# An antibody Fv against a FeoA family protein

The target was a FeoA family protein from Candidatus Chloroploca.

Target sequence: MHTIPSGNDQCHQERGPGQRLAMHIADETTLPLSLVEVGAYVRIVRFSGGMRSAHRLAELGLIPGTELTIITAHGGGMVIGIGDTRLALGRGLAHKVLVTFLERKQ

Starting Fv sequence: VH: QVQLQQWGAGLLKPSETLSLTCGVYGESLSGRLYSWVRQPPGKRLEWIGEILGIGSTDYHPSLKSRVTISLDMSKNQFSLNLTSVTAADTAVYFCARIRVLGSAQFDPWGQGTLVTVSS VL: DIQMTQSPSFVSASVGDRVTITCRASQGISNQLAWYQQKPGKAPKLVIYAASRLQSGVPSRFSGSGSGTEFTLTISSLQPEDFATYYCQHNFGIFSFGQGTKLEIK

Predicted structure:
């Protein structure tokens, strides 16, 4: 497999659901946190549902710019990881958190 | 390059429904956020609401009872309906893409449509 | 709702001047602030996002700073095309805009 030349560090590849991976670019795809698969690495972009939802989420340490991963997910909600912290979110609140995908860290 | 172009009737009578359409060119609606924003003459911009390309919506609380934003995926368009208009709804209406890079902001914008509600 | 207050409401300045416009949020909004330039009869144009990031194609004489509740937009040397109205905008919860600062030629 030929390695990619070092000069190709910005590539505008389409990033819909599916197999178009391998690039670190600003992802234009935004979705509710409730729909994100386990193991994904995401950044909070904004909250839907108005200021009450934003306030509740901020009290839990969830603000725009926060980076997190999905630890587990089930029909009633999910557990997310924010650094060393684990937080359980109900499905309704998770649906109000809009996120974008980040390049997986390892 | 993404471009937004909007159209719809610009002159309404009180109690009518405002209806505007925005065509999106250069990207699919799927997985992306779009918005309507208005600007009354000489005043600040006011966010009306947004739609995520999978159909989820969020509206400004002061308008929520009267506003509907919807998609037409086959035409790659989204639309605004605002019911029961009054003179207070007179404004330039813009469609916009919500761009998400470290924060959320509007880029690009449609060309704007002046909507006048007669007295 | 988070109130956004800009100061001053008007700036009268000459080509070549350095201008600073301030935006204050009634509650903390982290770096979730954008600046727009709007000329009469036109749609707003994004200048700064994430408080300090320069939008592509915007001249480097524009800069933004601040976090939390107080933010500034600076134009280091005014050009004729910079005379316009400037708006700040936050995206914490709902989108909300400042009342605008009109930058006029002296």
């Amino acid at each position: 497999m030929h390695t990619i030349p070092s000069g190709n560090d910005q590539c505008h590849q389409e990033r819909g659901p599916g197999q178009r991976l391998a690039m670190h670019i600003a992802d234009e795809t935004t979705l509710p946190l409730s729909l994100v698969e386990v193991g994904a690495y995401v950044r909070i972009v904004r909250f839907s549902g108005g200021m009450r939802s934003a306030h509740r989420l901020a009290e839990l340490g969830l603000i725009p710019g926060t980076e997190l991963t999905i630890i587990t997910a089930h029909g009633g909600g999910m557990v997310i990881g924010i650094g060393d912290t684990r937080l359980a979110l109900g499905r309704g609140l998770a649906h109000k958190v809009l996120v974008t995908f980040l390049e997986r860290k390892q | 390059q993404v471009q937004l172009q909007q159209w719809g009737a610009g002159l309404l009578k009180p109690s009518e429904t405002l209806s505007l359409t925005c065509g999106v060119y250069g990207e699919s609606l799927s997985g992306r956020l779009y918005s309507w924003v208005r600007q009354p003459p000489g005043k600040r911009l006011e966010w009306i609401g947004e739609i995520l390309g999978i159909g989820s919506t969020d509206y400004h609380p002061s308008l929520k009872s009267r506003v509907t934003i919807s998609l037409d995926m086959s035409k790659n368009q989204f639309s605004l309906n605002l019911t029961s208009v009054t003179a207070a709804d007179t404004a330039v209406y813009f469609c916009a893409r919500i761009r998400v890079l470290g924060s959320a902001q509007f880029d690009p914008w449609g060309q704007g449509t002046l909507v006048t509600v007669s007295s | 709702d988070i109130q956004m207050t800009q100061s001053p409401s008007f700036v009268s300045a000459s080509v070549g001047d350095r201008v600073t416009i301030t935006c204050r949020a009634s509650q903390g909004i982290s770096n979730q602030l954008a600046w727009y330039q709007q000329k009469p009869g036109k749609a707003p144009k994004l200048v700064i996002y994430a408080a300090s990031r320069l939008q592509s194609g915007v001249p480097s004489r524009f800069s933004g700073s601040g976090s939390g509740t107080e933010f500034t937009l600076t134009i280091s040397s005014l050009q004729p095309e910079d005379f316009a109205t400037y708006y700040c905008q936050h995206n914490f919860g709902i989108f909300s805009f400042g009342q605008g600062t009109k930058l006029e030629i002296k």

All structures and all shifts in binding described here were computed, and none was checked by experiment.

## The heavy-chain CDR-H1 loop and the surroundings of target Arg46

The first variant changed heavy-chain leucine 33 to tyrosine (numbering is sequential along each chain). Its predicted binding strength was lower than that of the running best, then the starting design. Leu33, in CDR-H1, had rested against target Thr30 and Leu98, whereas the tyrosine variant could not be placed reliably on the target. A larger ring with a polar tip may have fitted this small patch poorly. Leucine stayed.

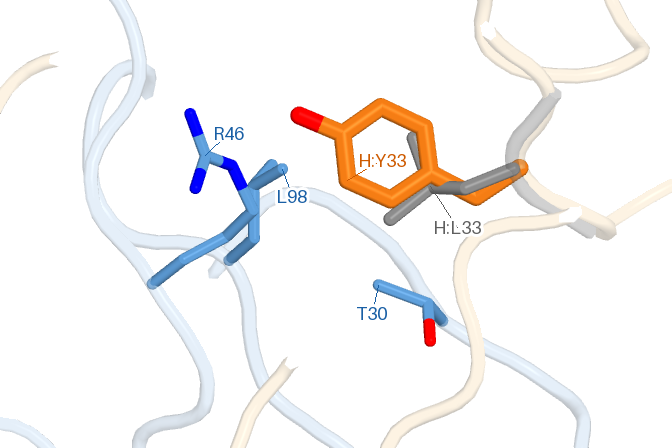
Heavy-chain leucine 33 to tyrosine, laid onto the earlier pose, with the old side chain gray, the new one orange and target Thr30, Arg46 and Leu98 blue. Each close-up shows one of several predicted models, with close polar atoms joined by dashes; a bond that most other predictions lack is treated as absent in the text.

Changing heavy-chain glutamate 50 to tyrosine gave a variant predicted to perform far worse than the running best. This CDR-H2 glutamate had lain against target Arg46 and formed a salt bridge with it. With tyrosine, no dependable binding geometry emerged. A neutral ring cannot balance the charge of an arginine, so the missing ion pair was a likely cause, though added bulk could also have contributed.

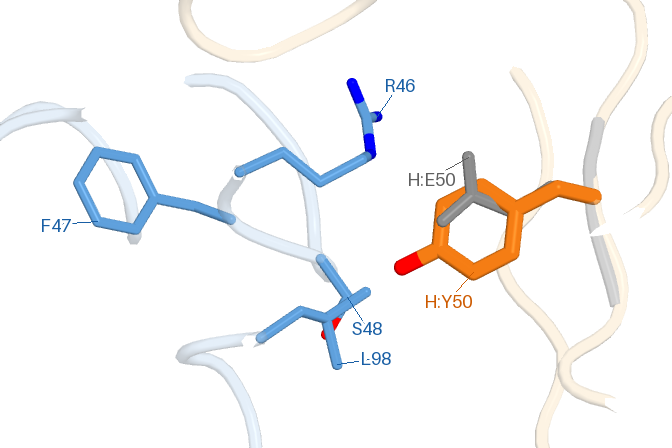
Heavy-chain glutamate 50 to tyrosine, laid onto the earlier pose, beside target Arg46, Phe47, Ser48 and Leu98.

Once heavy-chain arginine 32 was changed to tyrosine, the modelled interaction weakened sharply. Arg32, in CDR-H1, had only grazed target Glu28, yet without it the position of the Fv became uncertain. So light a contact did not explain so large a loss. The arginine may have offered longer-range attraction to target Asp27 and Glu28, or helped to shape its own loop.

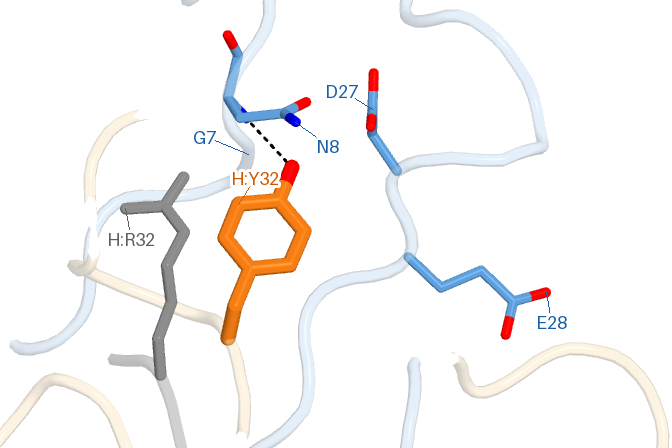
Heavy-chain arginine 32 to tyrosine, with target Gly7, Asn8, Asp27 and Glu28.

For light-chain phenylalanine 95 to glutamine, computed binding strength fell far below that of the running best. Phe95, in CDR-L3, had pressed against target Arg46, the same residue that heavy-chain Glu50 engaged. The glutamine variant had no trustworthy placement. An aromatic ring offers arginine a broad, electron-rich face, which a flexible amide probably could not supply.

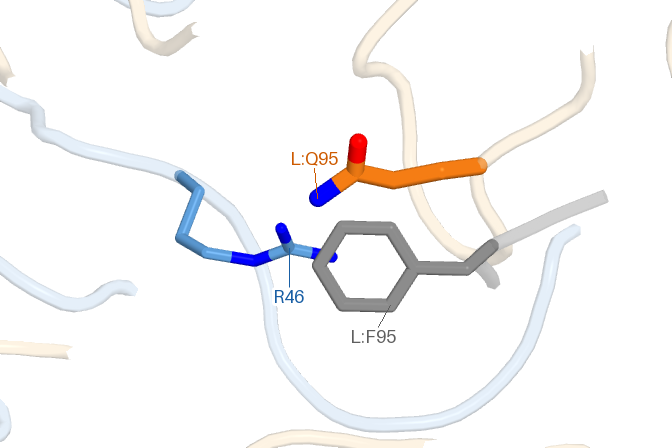
Light-chain phenylalanine 95 to glutamine, next to target Arg46.

The variant changing heavy-chain glutamate 50 to glycine performed far worse than the running best in the prediction. Glycine removed the side chain along with its salt bridge to target Arg46, and the complex was left poorly defined. Since both a large and a minimal neutral residue fared badly here, loss of the carboxylate was a better shared explanation than crowding. Glu50 was kept.

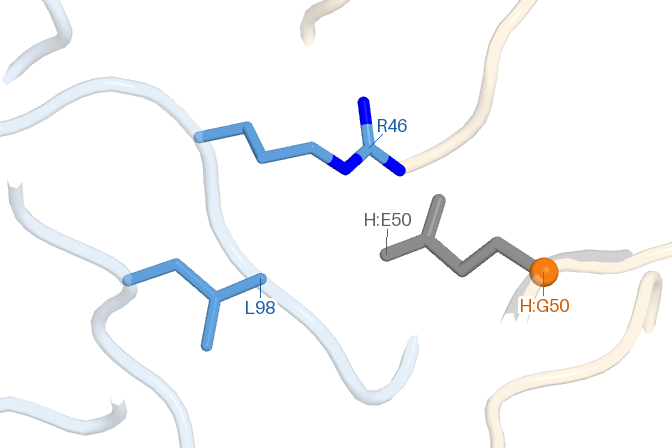
Heavy-chain glutamate 50 to glycine, laid onto the earlier pose, with target Arg46 and Leu98.

Introducing light-chain phenylalanine 95 to glutamate greatly weakened the predicted interaction. An acid might in principle have paired with target Arg46, but the ring contact was given up and no convincing arrangement took its place. Taken with the glutamine result, this suggested that the position needed aromatic or nonpolar bulk, for which a complementary charge was no substitute. Phe95 remained.

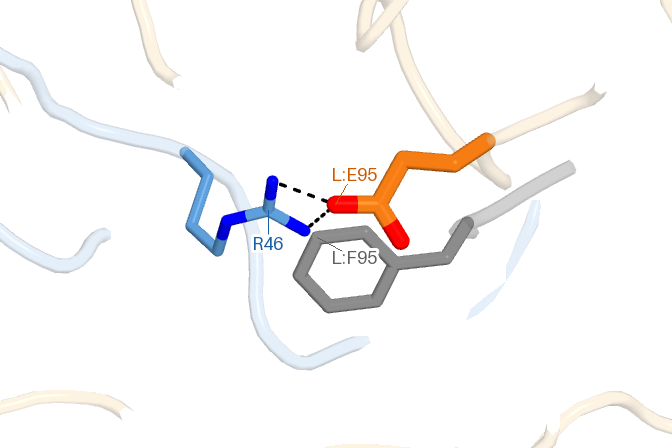
Light-chain phenylalanine 95 to glutamate, next to target Arg46.

With heavy-chain arginine 32 changed to histidine, expected binding strength was lower than for the running best. The faint contact with target Glu28 again gave way to an uncertain placement, although the loss was smaller than with tyrosine. Histidine is mostly uncharged at neutral pH, so both replacements may have suffered from lacking arginine's charge and flexible reach. Arg32 was retained.

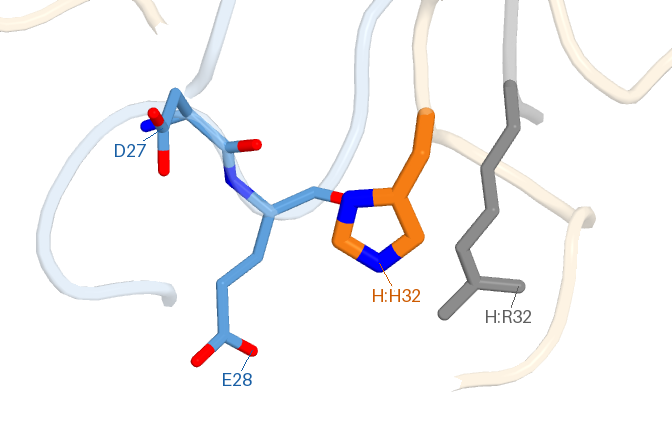
Heavy-chain arginine 32 to histidine, near target Asp27 and Glu28.

## The heavy chain over target Val45, Thr30 and Pro32

Heavy-chain valine 100 to isoleucine was predicted to perform on par with the running best. Val100, in CDR-H3, sat against Val45 on a target strand, and isoleucine did the same. Both side chains are nonpolar and branch close to the backbone, and the extra carbon found no new partner. The replacement was not carried forward.

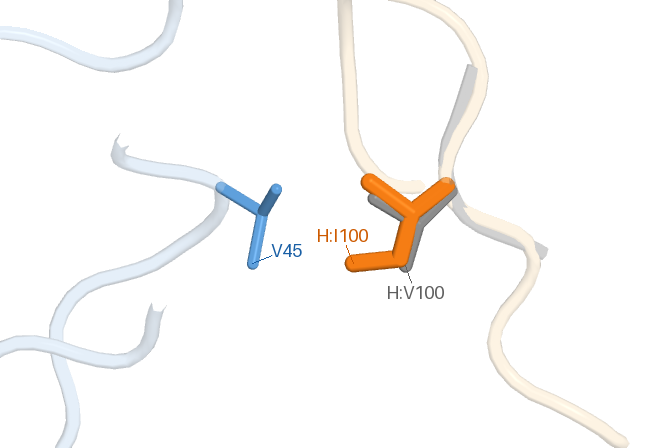
Heavy-chain valine 100 to isoleucine at target Val45, with the old binder laid onto the new pose.

When heavy-chain leucine 52 was changed to threonine, the computed interaction weakened. Leu52, in CDR-H2, had covered Thr30 and Pro32 in a target loop, while the variant could not be positioned with confidence. Threonine is shorter and more polar, and probably offered too little hydrocarbon to the target's threonine methyl group and proline ring.

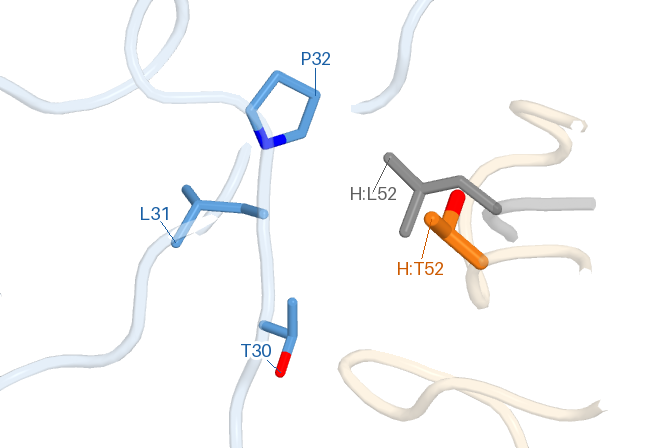
Heavy-chain leucine 52 to threonine, with target Thr30, Leu31 and Pro32.

Predicted binding strength for heavy-chain leucine 52 to serine was also lower than for the running best. Here too, no reliable structure succeeded the one in which leucine met target Thr30 and Pro32. Two small hydroxyl-bearing residues had now given similar results, supporting the inference that this site depended on nonpolar reach. Leucine stayed in place.

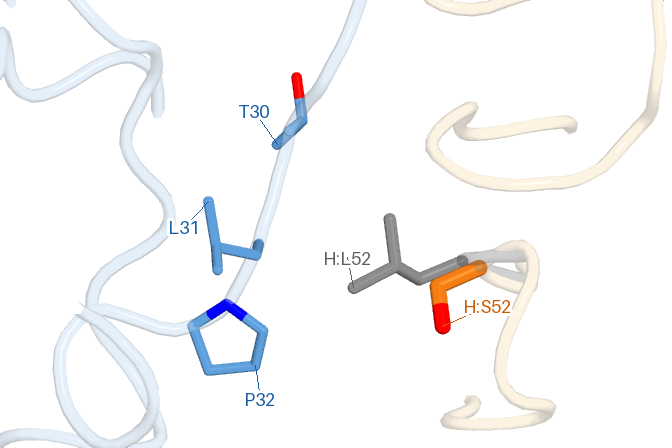
Heavy-chain leucine 52 to serine, laid onto the earlier pose, with target Thr30, Leu31 and Pro32.

The variant changing heavy-chain alanine 104 to proline was predicted to perform far better than the running best. Ala104, in CDR-H3, had just brushed target Val45, and proline lightly touched both Val45 and Arg46. Elsewhere, heavy-chain Leu101 came to rest on target Glu28, and the backbone of light-chain Asn91 gained a hydrogen bond to target Arg46.

Proline's own contacts seemed too slight to account for the gain. Its ring restricts backbone rotation, so it may have held CDR-H3 in a shape that presented nearby residues well. This variant became the running best, and Pro104 was carried forward.

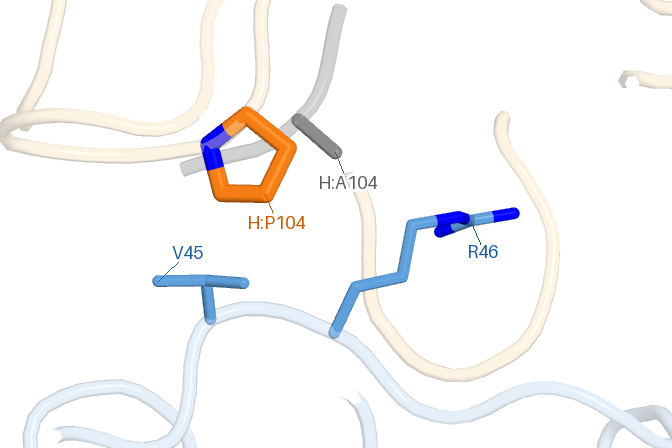
Heavy-chain alanine 104 to proline, beside target Val45 and Arg46.

## Heavy-chain contacts along the target's loops and strands

After heavy-chain leucine 101 was changed to phenylalanine, the modelled interaction persisted at about the same strength. This CDR-H3 leucine had leaned on target Glu28, and phenylalanine kept that contact while also reaching Ile25. The additional nonpolar contact brought no clear benefit, for reasons the structure did not reveal, and Leu101 was kept.

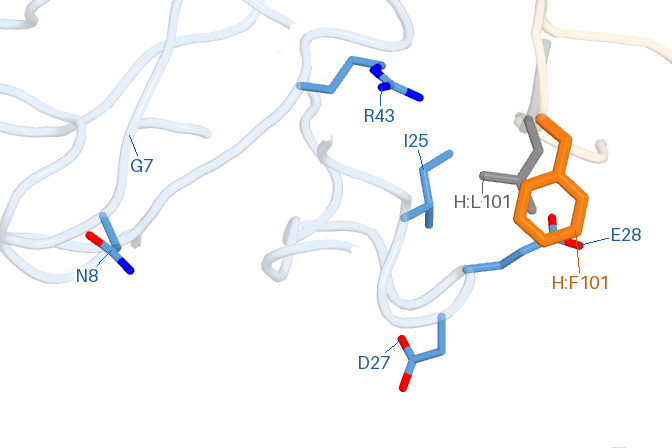
Heavy-chain leucine 101 to phenylalanine, among target residues including Ile25, Asp27, Glu28 and Arg43.

For heavy-chain isoleucine 54 to valine, computed binding strength was level with the running best. Ile54, in CDR-H2, had touched target Pro32, but the shorter valine made no consistent contact with the target. Meanwhile heavy-chain Leu101 picked up target Ile25. Either these changes offset each other or the Pro32 contact was worth little. Isoleucine remained.

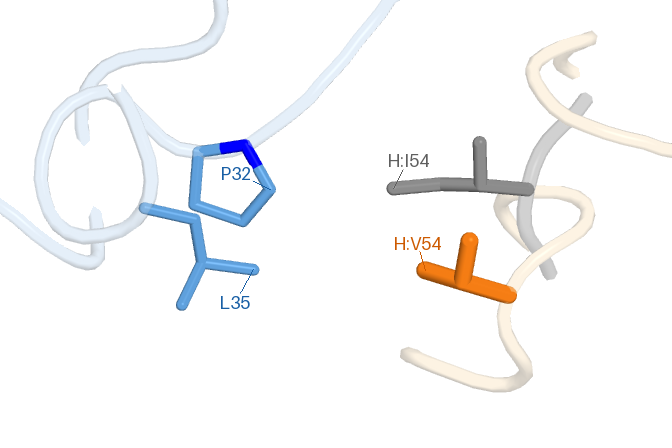
Heavy-chain isoleucine 54 to valine, near target Pro32 and Leu35.

Heavy-chain aspartate 58 to asparagine performed about as well as the running best in the prediction. Asp58, in CDR-H2, had lain against target Ser48 and hydrogen-bonded to the backbone of Gly49. Asparagine stayed against Ser48 and bonded to that residue's backbone instead. A neutral amide can satisfy a backbone group, which may be why the charge was dispensable. The running best did not change.

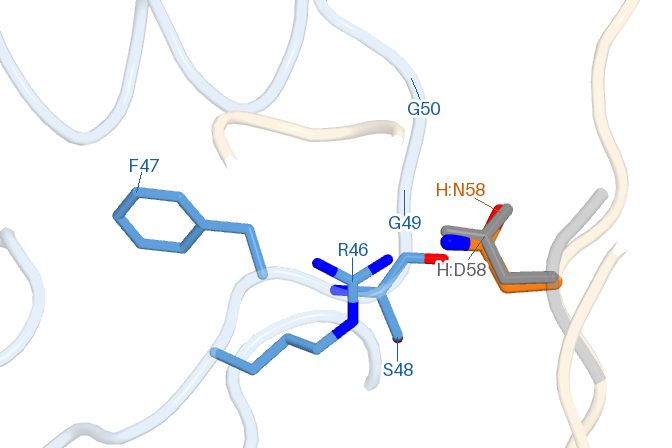
Heavy-chain aspartate 58 to asparagine, along the target stretch from Arg46 to Gly50.

Changing heavy-chain glycine 31 to alanine left the predicted interaction essentially unaltered. This CDR-H1 residue was joined to target Thr30 by a hydrogen bond between the two backbones. Alanine preserved the bond and added a contact with target Thr29. There was apparently room for a methyl group but little to gain from it, and glycine was retained.

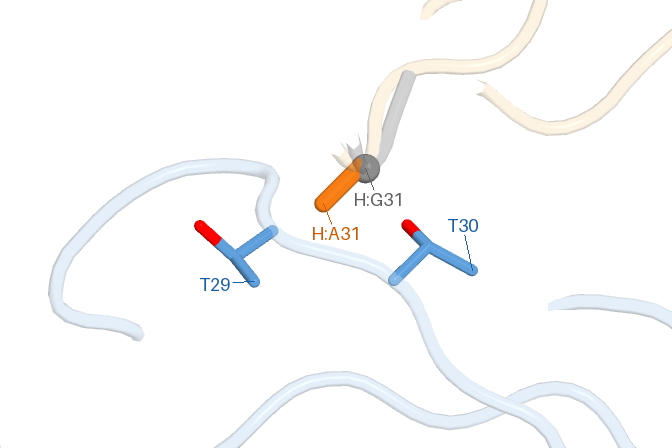
Heavy-chain glycine 31 to alanine, with target Thr29 and Thr30.

Expected binding strength for heavy-chain aspartate 58 to serine roughly matched the running best. Like asparagine, serine kept the contact with target Ser48 and moved the hydrogen bond from the backbone of Gly49 to that of Ser48. The position seemed to accept small polar side chains whether charged or neutral. Asp58 stayed.

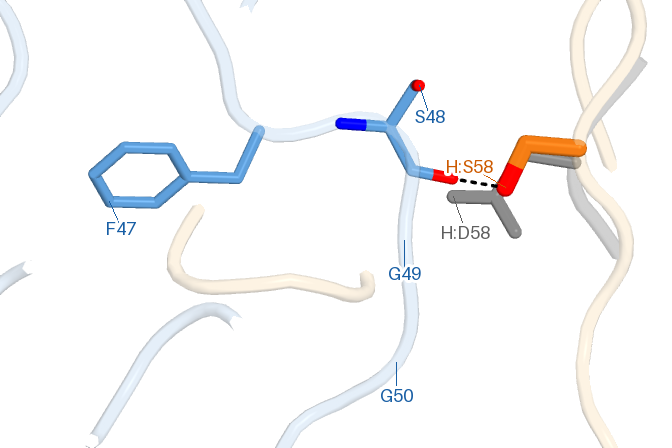
Heavy-chain aspartate 58 to serine, with target Phe47, Ser48, Gly49 and Gly50.

The variant changing heavy-chain valine 100 to phenylalanine was computed to perform worse than the running best. Valine by then touched target Glu28 and Val45. The ring kept Val45, left Glu28 and extended to Arg43, Pro64 and Gly65. Heavy-chain Pro104 also met target Pro64, light-chain Gln27 hydrogen-bonded to target His55, and light-chain His90 reached target Met51.

Against those additions, heavy-chain Arg99 lost its salt bridge to target Glu28, heavy-chain Arg32 lost a hydrogen bond to target Thr29, and heavy-chain Ile54 parted from target Pro32. Where isoleucine had fitted, the larger ring may have shifted the Fv away from this target loop, trading valuable contacts for lesser ones. Valine was kept.

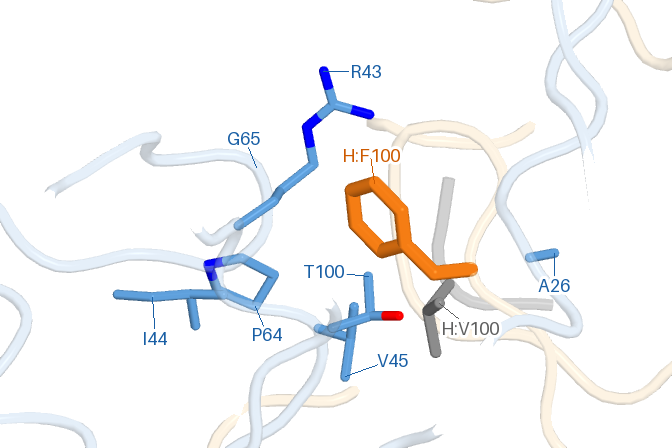
Heavy-chain valine 100 to phenylalanine, among target residues including Arg43, Val45, Pro64 and Gly65.

## The light-chain CDR-L3 loop beside target Arg46

Once light-chain glycine 93 was changed to tyrosine, the predicted interaction strengthened. Glycine had offered only a hydrogen bond from its backbone to target Arg46. Tyrosine preserved that bond and laid its ring against target Phe47, Gly50 and Met51, a largely nonpolar surface that probably suited an aromatic side chain.

Other contacts moved as well. Heavy-chain Leu33 exchanged target Leu98 for Thr30, heavy-chain Val100 gained target Thr100, and heavy-chain Pro104 settled against target Val45. Heavy-chain Glu50 lost its close packing with target Arg46 while keeping the salt bridge, and light-chain Asn91 lost its backbone hydrogen bond to that arginine. The new ring contacts were the most direct explanation for the gain, and the variant became the running best.

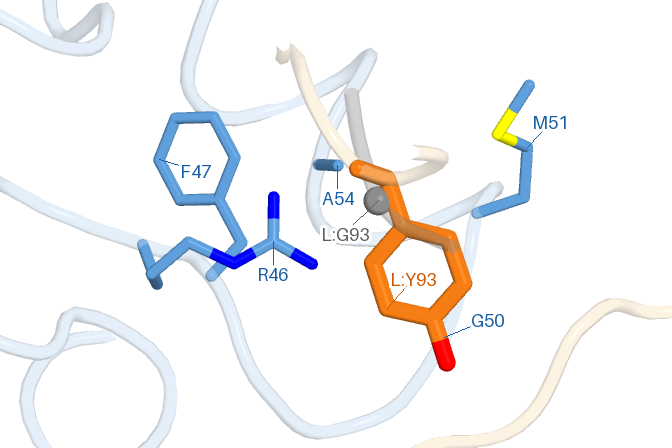
Light-chain glycine 93 to tyrosine, with target Arg46, Phe47, Gly50, Met51 and Ala54.

## The interface as a whole

The best design overall combined heavy-chain alanine 104 to proline with light-chain glycine 93 to tyrosine. It was predicted to bind far better than the starting design, and its interface was modelled with confidence.

Final Fv sequence: VH: QVQLQQWGAGLLKPSETLSLTCGVYGESLSGRLYSWVRQPPGKRLEWIGEILGIGSTDYHPSLKSRVTISLDMSKNQFSLNLTSVTAADTAVYFCARIRVLGSPQFDPWGQGTLVTVSS VL: DIQMTQSPSFVSASVGDRVTITCRASQGISNQLAWYQQKPGKAPKLVIYAASRLQSGVPSRFSGSGSGTEFTLTISSLQPEDFATYYCQHNFYIFSFGQGTKLEIK

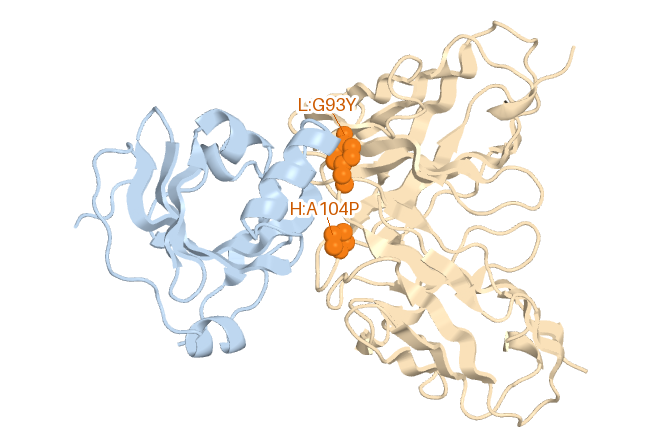
The whole final complex, with the target pale blue, the Fv pale orange and the side chains that differ from the start as orange spheres.

In this model, both chains converged on target Arg46, which met heavy-chain Glu50 and Pro104 and light-chain Asn91, Phe92, Tyr93 and Phe95. The heavy chain also held the target loop from Asp27 to Thr30, where its Arg99 formed a salt bridge with target Glu28. Light-chain Phe92 covered target Phe47 and the helical residues Ala54, His55 and Ala58.

The predictions favored a binder that offered target Arg46 both an acid, at heavy-chain position 50, and an aromatic ring, at light-chain position 95. On the heavy chain they also favored arginine at 32, leucine at 33 and 52, a compact branched side chain at 100 and proline at 104. At light-chain position 93 they preferred a tyrosine reaching target Phe47 and Met51. Heavy-chain positions 31, 54, 58 and 101 tolerated the replacements tried without clear benefit. On the same computed evidence, the changes to avoid were removing the charge at heavy-chain 50 or 32, exchanging the ring at light-chain 95 for a polar side chain, making heavy-chain 52 small and polar, and placing a bulky aromatic residue at heavy-chain 33 or 100.